Interviewer: What is the target, and where is its site?

Designer: It is a cell wall-binding protein from Erwiniaceae. The binder, an antibody Fv, covers a largely hydrophobic patch of helices, strands and loops. All the complexes are modelled, and the binding outcomes are predicted from them rather than measured.

Interviewer: Numbering runs sequentially along each chain.

The target: MKKLRILSAAAIVFALAGCNSEPSETDITQAVQKNIDDANARVQKMAGSAIQTDGFMTKLHSLRKISCDQAGKGAQYNCKVEVDITAPFVGERKSVTQISLVKDNGSWDVVQ

The starting binder: VH: QVQLQESGPGLVKPSQTLSLTCSFSGFKNYIGAYFTGWIRQPSGKGLEWLAYIYSLGLTGYNPSLKSRLTISKDTSKNQVSLKITSVTAADTAVYFCARDFAFIIEYWGQGTLVTVSS VL: DIQMTQSTSSLSASVGDRVTITCRASQRINGYLAWYQQKPGKAVKLLIYYASNLESGVPSRFSGSGSGTDYTLTISSLQQEDFATYFCQQFYSSVWTFGQGTKLEIK

Predicted starting complex, target first:
């Protein structure tokens, strides 16, 4: 009775969710690349066929994971990364920034 | 609901540092394509771009003002801040924050008036 | 820097008029131009992007055209709510520049 009440599905589910690892460098890179692909698709949709859009496309050259910290409850992580990226009019630059990720339906997504 | 809100001091004395904050919410986060920027308008005059910050932390500055400007972001608070050092009466203006996608300014804040006066 | 010139600072018109506002760039900007509407006490509103694309929610009486260095904003039948100041902006370069504005006034 006490063990079923305390160690029931809620504790087991929470332990399984909480004991899985933070996003790997590959996970972060894939989530970031997916987000960039979505942005580039939107640029193309806004321009249609009449406007050359190559100068407005973003390219990810590399990403290095520095650290991740779990943000509150659940599967959200705040990750510090170094990115090498070509951005519109800025050119190719390396920067260190923070990216927030959440695991949803078995894949990592960039949030906010 | 997409929202942008400027916050500023209203009144600043000459030679001081002007600090502005833009708080934003309701935007889809497109890495690499979103800039948050600052634009100002002196009374009865045109618009002057000041700075932008890329969603991945890269910055751009108006070259004529670059030595006095610093833009920064706080991702955990959804805020972008601008500092302008050594202000003079010429810095009196309405200050707008703006959110763009691929350099197209889709959203502007309502603006906040800053007066530089002794 | 790329200078944007709106040669007309003020324009008088009546409801129902066709109005054209011009904008000239100091060099070719390849259609990387936006038009904005500014009314006192209201947030600036995007009307046109990529020189001719109408922003979602903007009335179809607004249109943009032009290429190279010369661009226009047209209001086909002016409404009472269209009295405002209109700015062009180039985003061909990383240093954004705006035209001086054209104030559209009643009569």
């Amino acid at each position: 009775m006490k063990k079923l009440r305390i160690l029931s599905a809620a504790a087991i589910v929470f332990a399984l969710a909480g004991c899985n690892s933070e996003p790997s460098e590959t996970d972060i890179t894939q989530a970031v690349q997916k987000n960039i692909d979505d942005a580039n698709a939107r640029v193309q949709k806004m321009a249609g066929s009449a406007i050359q859009t190559d100068g407005f496309m973003t390219k990810l050259h590399s990403l290095r994971k520095i650290s991740c910290d779990q943000a509150g409850k659940g599967a959200q992580y705040n990750c510090k990364v170094e990115v090498d990226i070509t951005a519109p009019f800025v050119g190719e630059r390396k920067s260190v920034t923070q990216i927030s990720l959440v695991k949803d339906n078995g894949s990592w997504d960039v949030v906010q | 609901q997409v929202q942008l809100q400027e916050s500023g001091p209203g009144l600043v004395k000459p030679s001081q540092t002007l600090s502005l904050t833009c708080s934003f919410s309701g935007f889809k986060n497109y890495i690499g394509a979103y800039f948050t920027g600052w634009i100002r308008q002196p009374s009865g005059k045109g618009l002057e771009w000041l700075a932008y910050i890329y969603s991945l932390g890269l910055t751009g500055y108006n070259p004529s003002l670059k030595s006095r400007l610093t833009i920064s972001k706080d991702t955990s608070k959804n805020q972008v801040s601008l500092k302008i050092t050594s202000v003079t009466a010429a810095d009196t203006a309405v200050y707008f924050c703006a959110r763009d996608f691929a350099f197209i300014i889709e959203y502007w804040g309502q603006g906040t008036l800053v007066t530089v006066s002794s | 820097d790329i200078q944007m010139t709106q040669s007309t600072s003020s324009l008088s018109a009546s409801v129902g008029d066709r109005v054209t506002i011009t904008c000239r760039a100091s060099q070719r900007i390849n259609g990387y131009l936006a038009w904005y509407q500014q009314k006192p006490g209201k947030a600036v509103k995007l009307l046109i992007y990529y020189a001719s694309n109408l922003e979602s929610g903007v009335p179809s009486r607004f249109s943009g055209s032009g290429s190279g260095t010369d661009y226009t904003l047209t209001i086909s039948s002016l409404q009472q709510e269209d009295f405002a100041t209109y700015f062009c902006q180039q985003f061909y370069s990383s240093v954004w520049t705006f035209g001086q504005g054209t104030k559209l006034e009643i009569k």

Light-chain Tyr32 touches target Ile51 and Phe56 and hydrogen-bonds to the Gln52 backbone. Does Y32F make a weaker or stronger partner?

Designer: Neither, by prediction. Phenylalanine keeps the packing without the hydrogen bond, so the hydroxyl seems dispensable. The start remains the incumbent, the best design so far.

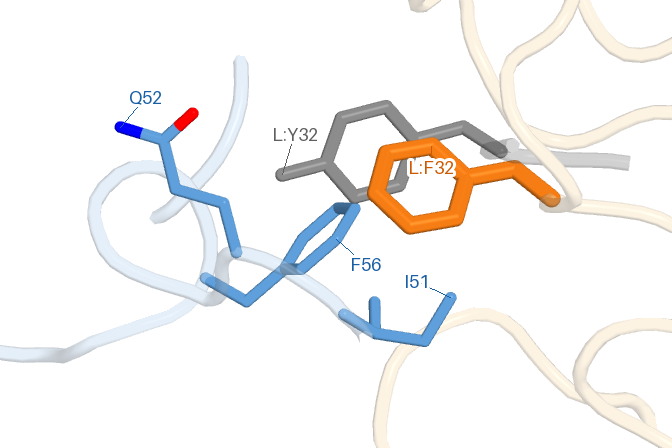
Light-chain Y32F, with the old side chain gray, the new one orange, and target Ile51, Gln52 and Phe56 blue. Only one of the repeated predictions is pictured each time, with dashes for its possible hydrogen bonds; the discussion ignores those that don't recur across predictions.

Interviewer: Heavy-chain Phe103 rests against target Phe56, Pro88 and Phe89. Does F103G improve affinity?

Designer: Yes, predicted affinity improves greatly, making this the incumbent. Glycine only grazes target Phe89, which light-chain Trp96 now meets. The bulky ring probably crowded that target loop.

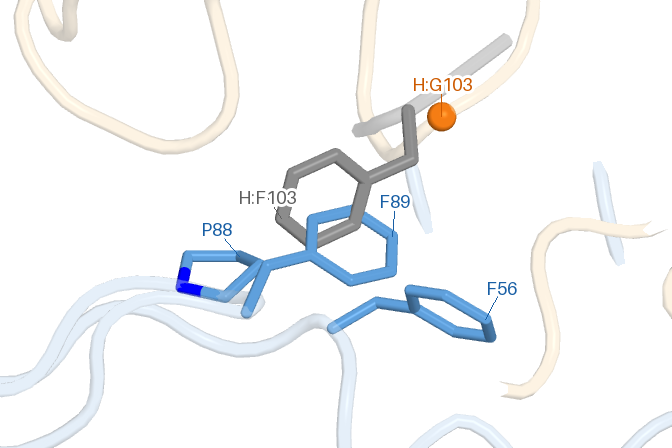
Heavy-chain F103G beside target Phe56, Pro88 and Phe89.

Interviewer: Heavy-chain Phe35 also touches target Pro88 and Phe89. Would F35N bind any differently?

Designer: Yes, more strongly in the model, so it carries forward. Asparagine makes no lasting target contact, while heavy-chain Tyr54 regains target Pro88. Removing another ring may let the same loop settle.

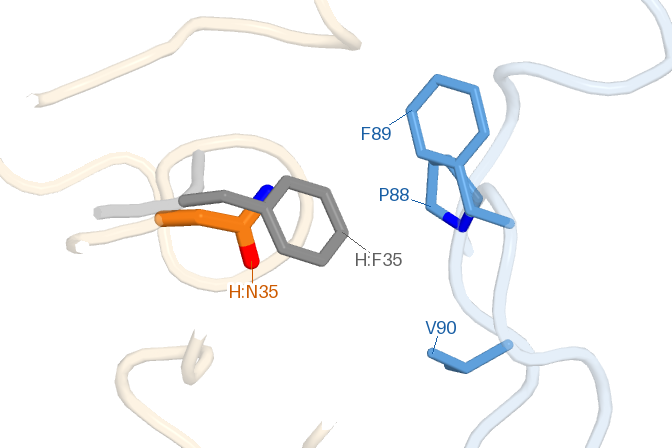
Heavy-chain F35N beside target Pro88, Phe89 and Val90.

Interviewer: Heavy-chain Gly60 just brushes target Val90. Would dropping G60Q mean missing a better binder?

Designer: No, drop it; predicted binding declines. Glutamine reaches Val90, but heavy-chain Tyr52, Tyr54 and Leu58 lose target Val90, Pro88 and Ile85, respectively. The added side chain seems to displace useful packing.

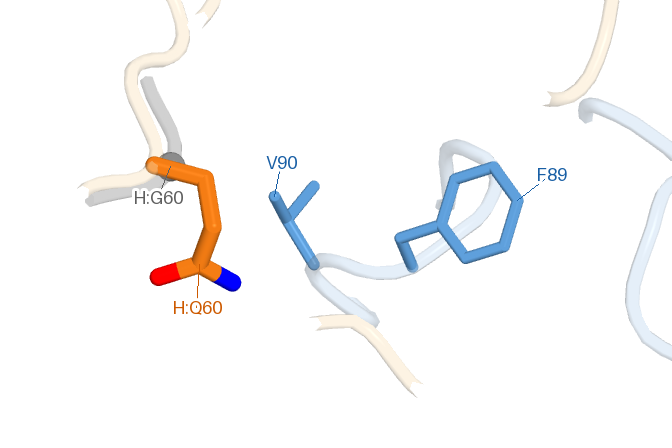
Heavy-chain G60Q beside target Phe89 and Val90.

Interviewer: Heavy-chain Leu58 lies against target Ile85, Val90 and Arg93. Describe how L58E compares with the incumbent.

Designer: It is predicted to bind about equally, so leucine stays. Glutamate keeps Val90 and Arg93 and hydrogen-bonds to target Ser95, perhaps offsetting lost contacts, including Ile85.

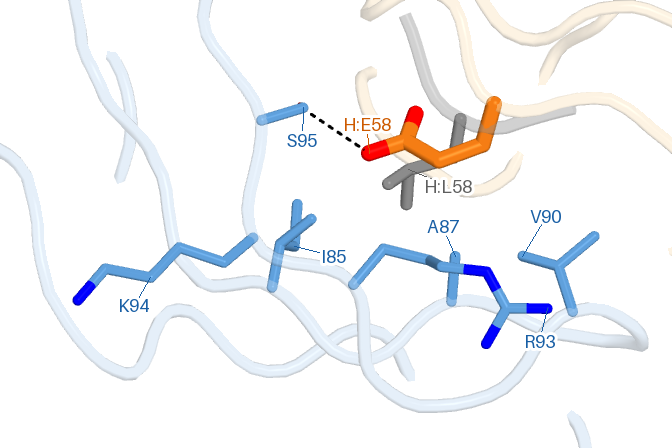
Heavy-chain L58E beside target Ile85, Val90, Arg93 and Ser95.

Interviewer: Light-chain Phe91 contacts target Phe56. Is the F91M variant weaker or stronger?

Designer: Apparently neither, in the model, so it is set aside. Methionine meets target Phe89 instead, while other binder residues cover Phe56, which may compensate.

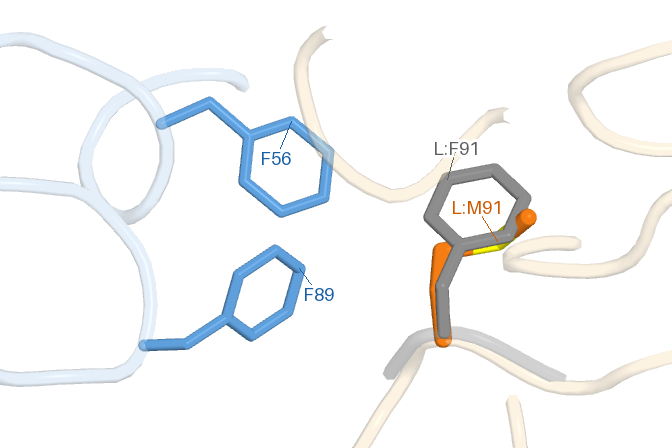
Light-chain F91M beside target Phe56 and Phe89.

Interviewer: Light-chain Ser94 touches target Phe89. Does S94Y improve affinity?

Designer: No, computed affinity is steady, and serine stays. Tyrosine touches the same ring, and neighbouring light-chain aromatics gain contacts. Why these bring no benefit is unclear.

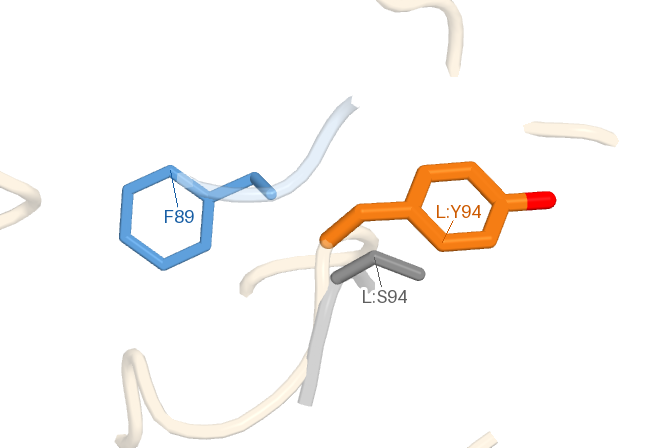
Light-chain S94Y beside target Phe89.

Interviewer: Heavy-chain Phe27 has no consistent target contact. Would F27T change binding?

Designer: Essentially no, by prediction, so the incumbent stands. Threonine makes no consistent contact either, suggesting a peripheral position.

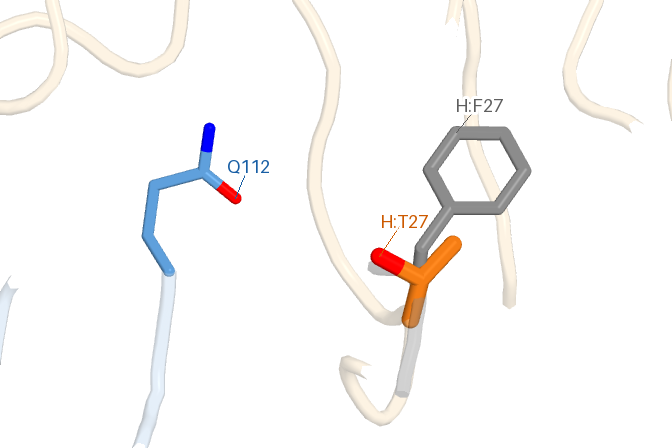
Heavy-chain F27T with target Gln112.

Interviewer: Light-chain Trp96 sits against target Phe89. Would I miss a better binder by skipping W96M?

Designer: No, expected binding is about the same, and tryptophan stays. Methionine loses steady contact with Phe89, but heavy-chain Ala102 regains target Phe56, possibly compensating.

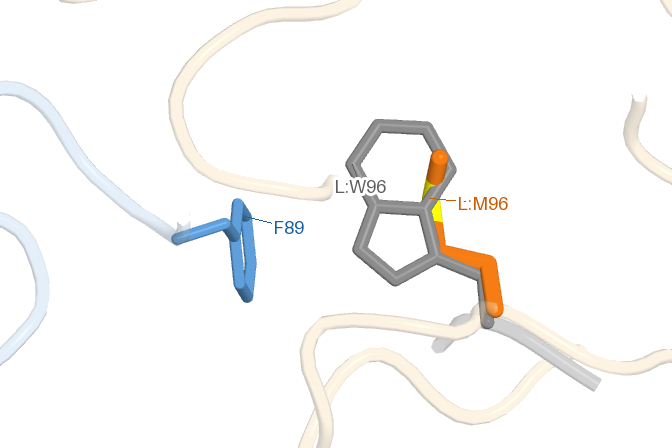
Light-chain W96M with target Phe89.

Interviewer: Y32S removes the light-chain tyrosine that meets target Ile51, Gln52 and Phe56. How does this trial compare?

Designer: It is predicted to match the incumbent and is not kept. Serine merely skims Phe56, but light-chain Tyr50 and heavy-chain Ala102 now touch that ring and may substitute.

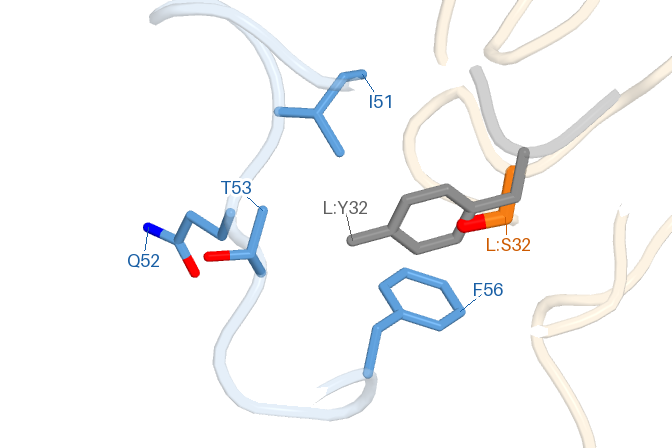
Light-chain Y32S beside target Ile51, Gln52 and Phe56.

Interviewer: Light-chain Asn30 hardly reaches target Ile51. Does N30D make a weaker or stronger partner?

Designer: Neither, the prediction suggests, so asparagine stays. Aspartate is just as marginal, probably too far out for its charge to matter.

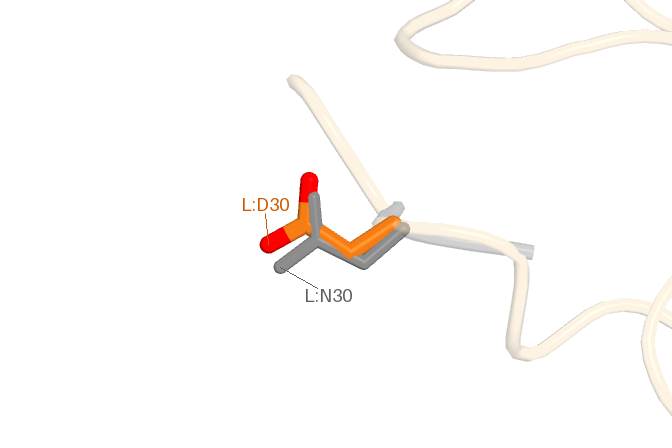
Light-chain N30D, with no target residue close enough to draw.

Interviewer: Light-chain framework residue Tyr49 leans on target Met46. Does Y49I raise affinity?

Designer: No, predicted affinity holds level, and tyrosine stays. Isoleucine also meets Met46, so a nonaromatic hydrophobic surface seems sufficient.

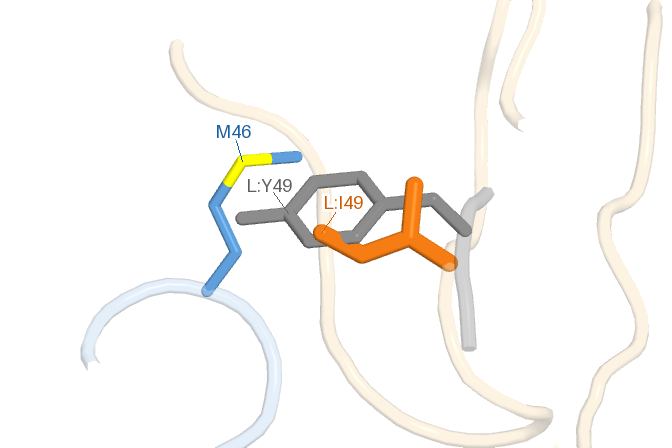
Light-chain Y49I beside target Met46.

Interviewer: Back at light-chain Tyr32, against target Ile51, Gln52 and Phe56, would Y32A bind differently?

Designer: Not appreciably in the model, so the incumbent stands. Like serine, alanine only grazes Phe56 while the same neighbours step in. Neither ring nor hydroxyl appears essential.

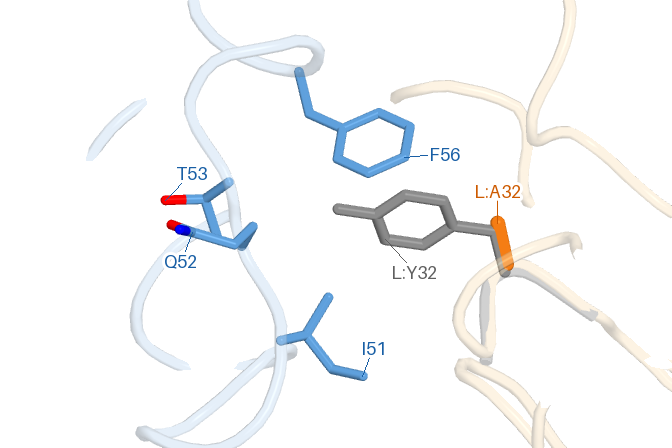
Light-chain Y32A beside target Ile51, Gln52 and Phe56.

Interviewer: Heavy-chain Tyr54 contacts target Ala87, Pro88 and Val90 and hydrogen-bonds to the Pro88 backbone. Would dropping Y54G mean missing a better binder?

Designer: Yes, keep it; it is predicted to bind better and becomes the incumbent. Glycine holds none of those contacts, but light-chain Phe91 gains target Phe89, light-chain Tyr92 gains target Phe56, and heavy-chain Ile31 gains target Ile36. Extra room or backbone flexibility may let the target seat better across both chains.

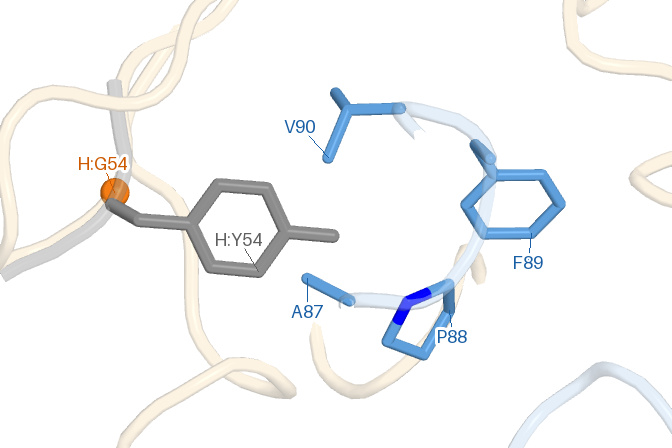
Heavy-chain Y54G beside target Ala87, Pro88, Phe89 and Val90.

Interviewer: Heavy-chain Asn29 touches target Gln112, and its backbone hydrogen-bonds to target Asn35. Describe how N29P compares.

Designer: Its computed binding matches the incumbent's, so asparagine stays. Proline preserves the backbone bond and trades Gln112 for target Val110 and Val111, apparently an even exchange.

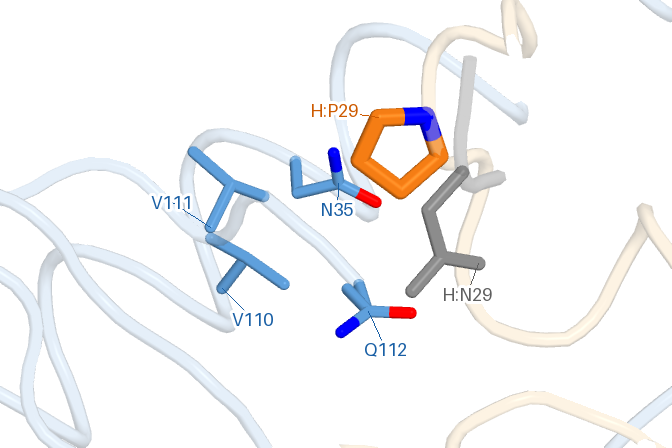
Heavy-chain N29P beside target Asn35, Val110, Val111 and Gln112.

Interviewer: Light-chain Trp96 still contacts target Phe89. Is the W96I variant weaker or stronger?

Designer: Weaker, by prediction, so it is discarded. Isoleucine loses Phe89, but so did methionine without penalty. Isoleucine's branched shape may fit less well, or tryptophan may matter more once heavy-chain Tyr54 is gone. The contacts do not settle it.

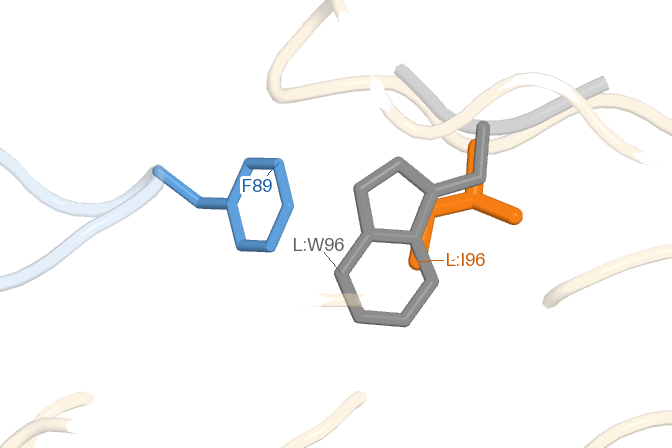
Light-chain W96I with target Phe89.

Interviewer: Heavy-chain Leu58 still meets target Ile85, Val90 and Arg93. Does L58D improve affinity?

Designer: No, predicted affinity drops, and leucine stays. Aspartate keeps Val90 and Arg93 but loses Ile85 without gaining glutamate's bond to target Ser95. Light-chain Phe91 and Tyr92 also lose their contacts. Aspartate may be too short, although the two acidic swaps sit on different incumbents.

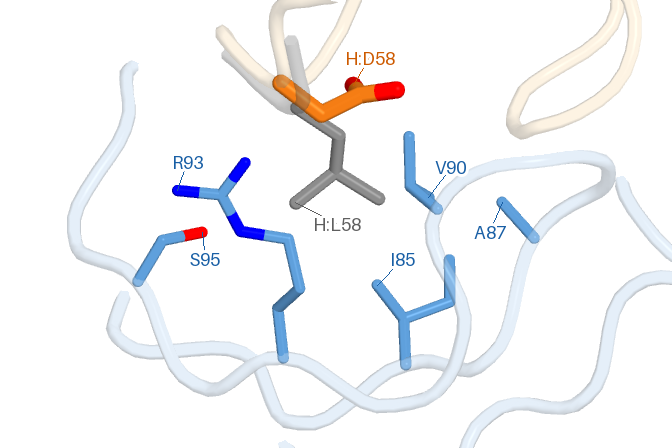
Heavy-chain L58D beside target Ile85, Val90, Arg93 and Ser95.

Interviewer: Which design is best overall?

Designer: The one carrying heavy-chain F103G, F35N and Y54G. It is predicted to bind far better than the start, with a confidently modelled interface.

Its sequence: VH: QVQLQESGPGLVKPSQTLSLTCSFSGFKNYIGAYNTGWIRQPSGKGLEWLAYIGSLGLTGYNPSLKSRLTISKDTSKNQVSLKITSVTAADTAVYFCARDFAGIIEYWGQGTLVTVSS VL: DIQMTQSTSSLSASVGDRVTITCRASQRINGYLAWYQQKPGKAVKLLIYYASNLESGVPSRFSGSGSGTDYTLTISSLQQEDFATYFCQQFYSSVWTFGQGTKLEIK

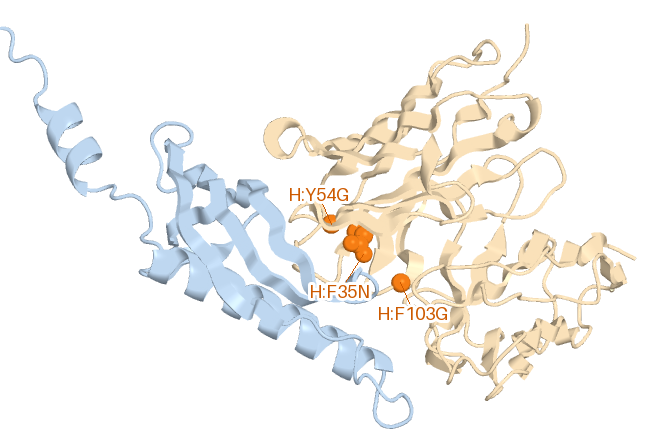
The whole final complex, with the target pale blue, the binder pale orange, and side chains that differ from the start as orange spheres.

Interviewer: What does this target want from a binder?

Designer: Above all, the predictions favor room around its Pro88 and Phe89 loop: glycine at heavy-chain 54, 60 and 103, and asparagine at heavy-chain 35. Light-chain Phe91 and Trp96 can then offer aromatic surfaces to target Phe89.

On the target's strands, the models place hydrophobic heavy-chain Leu56 and Leu58, with glutamate tolerated at 58. Along its helical face, heavy-chain Tyr30, Ile31 and Phe101 supply packing, and heavy-chain Glu106 forms a salt bridge with target Arg42, though no swap tests those four. Light-chain 32 accepts large or small side chains, and light-chain 49 takes tyrosine or isoleucine against target Met46.

The predictions argue against heavy-chain aromatics at 35, 54 and 103, glutamine at heavy-chain 60, aspartate at heavy-chain 58 and isoleucine at light-chain 96. Near that target loop, they can favor a smaller residue even when the larger one makes good-looking contacts.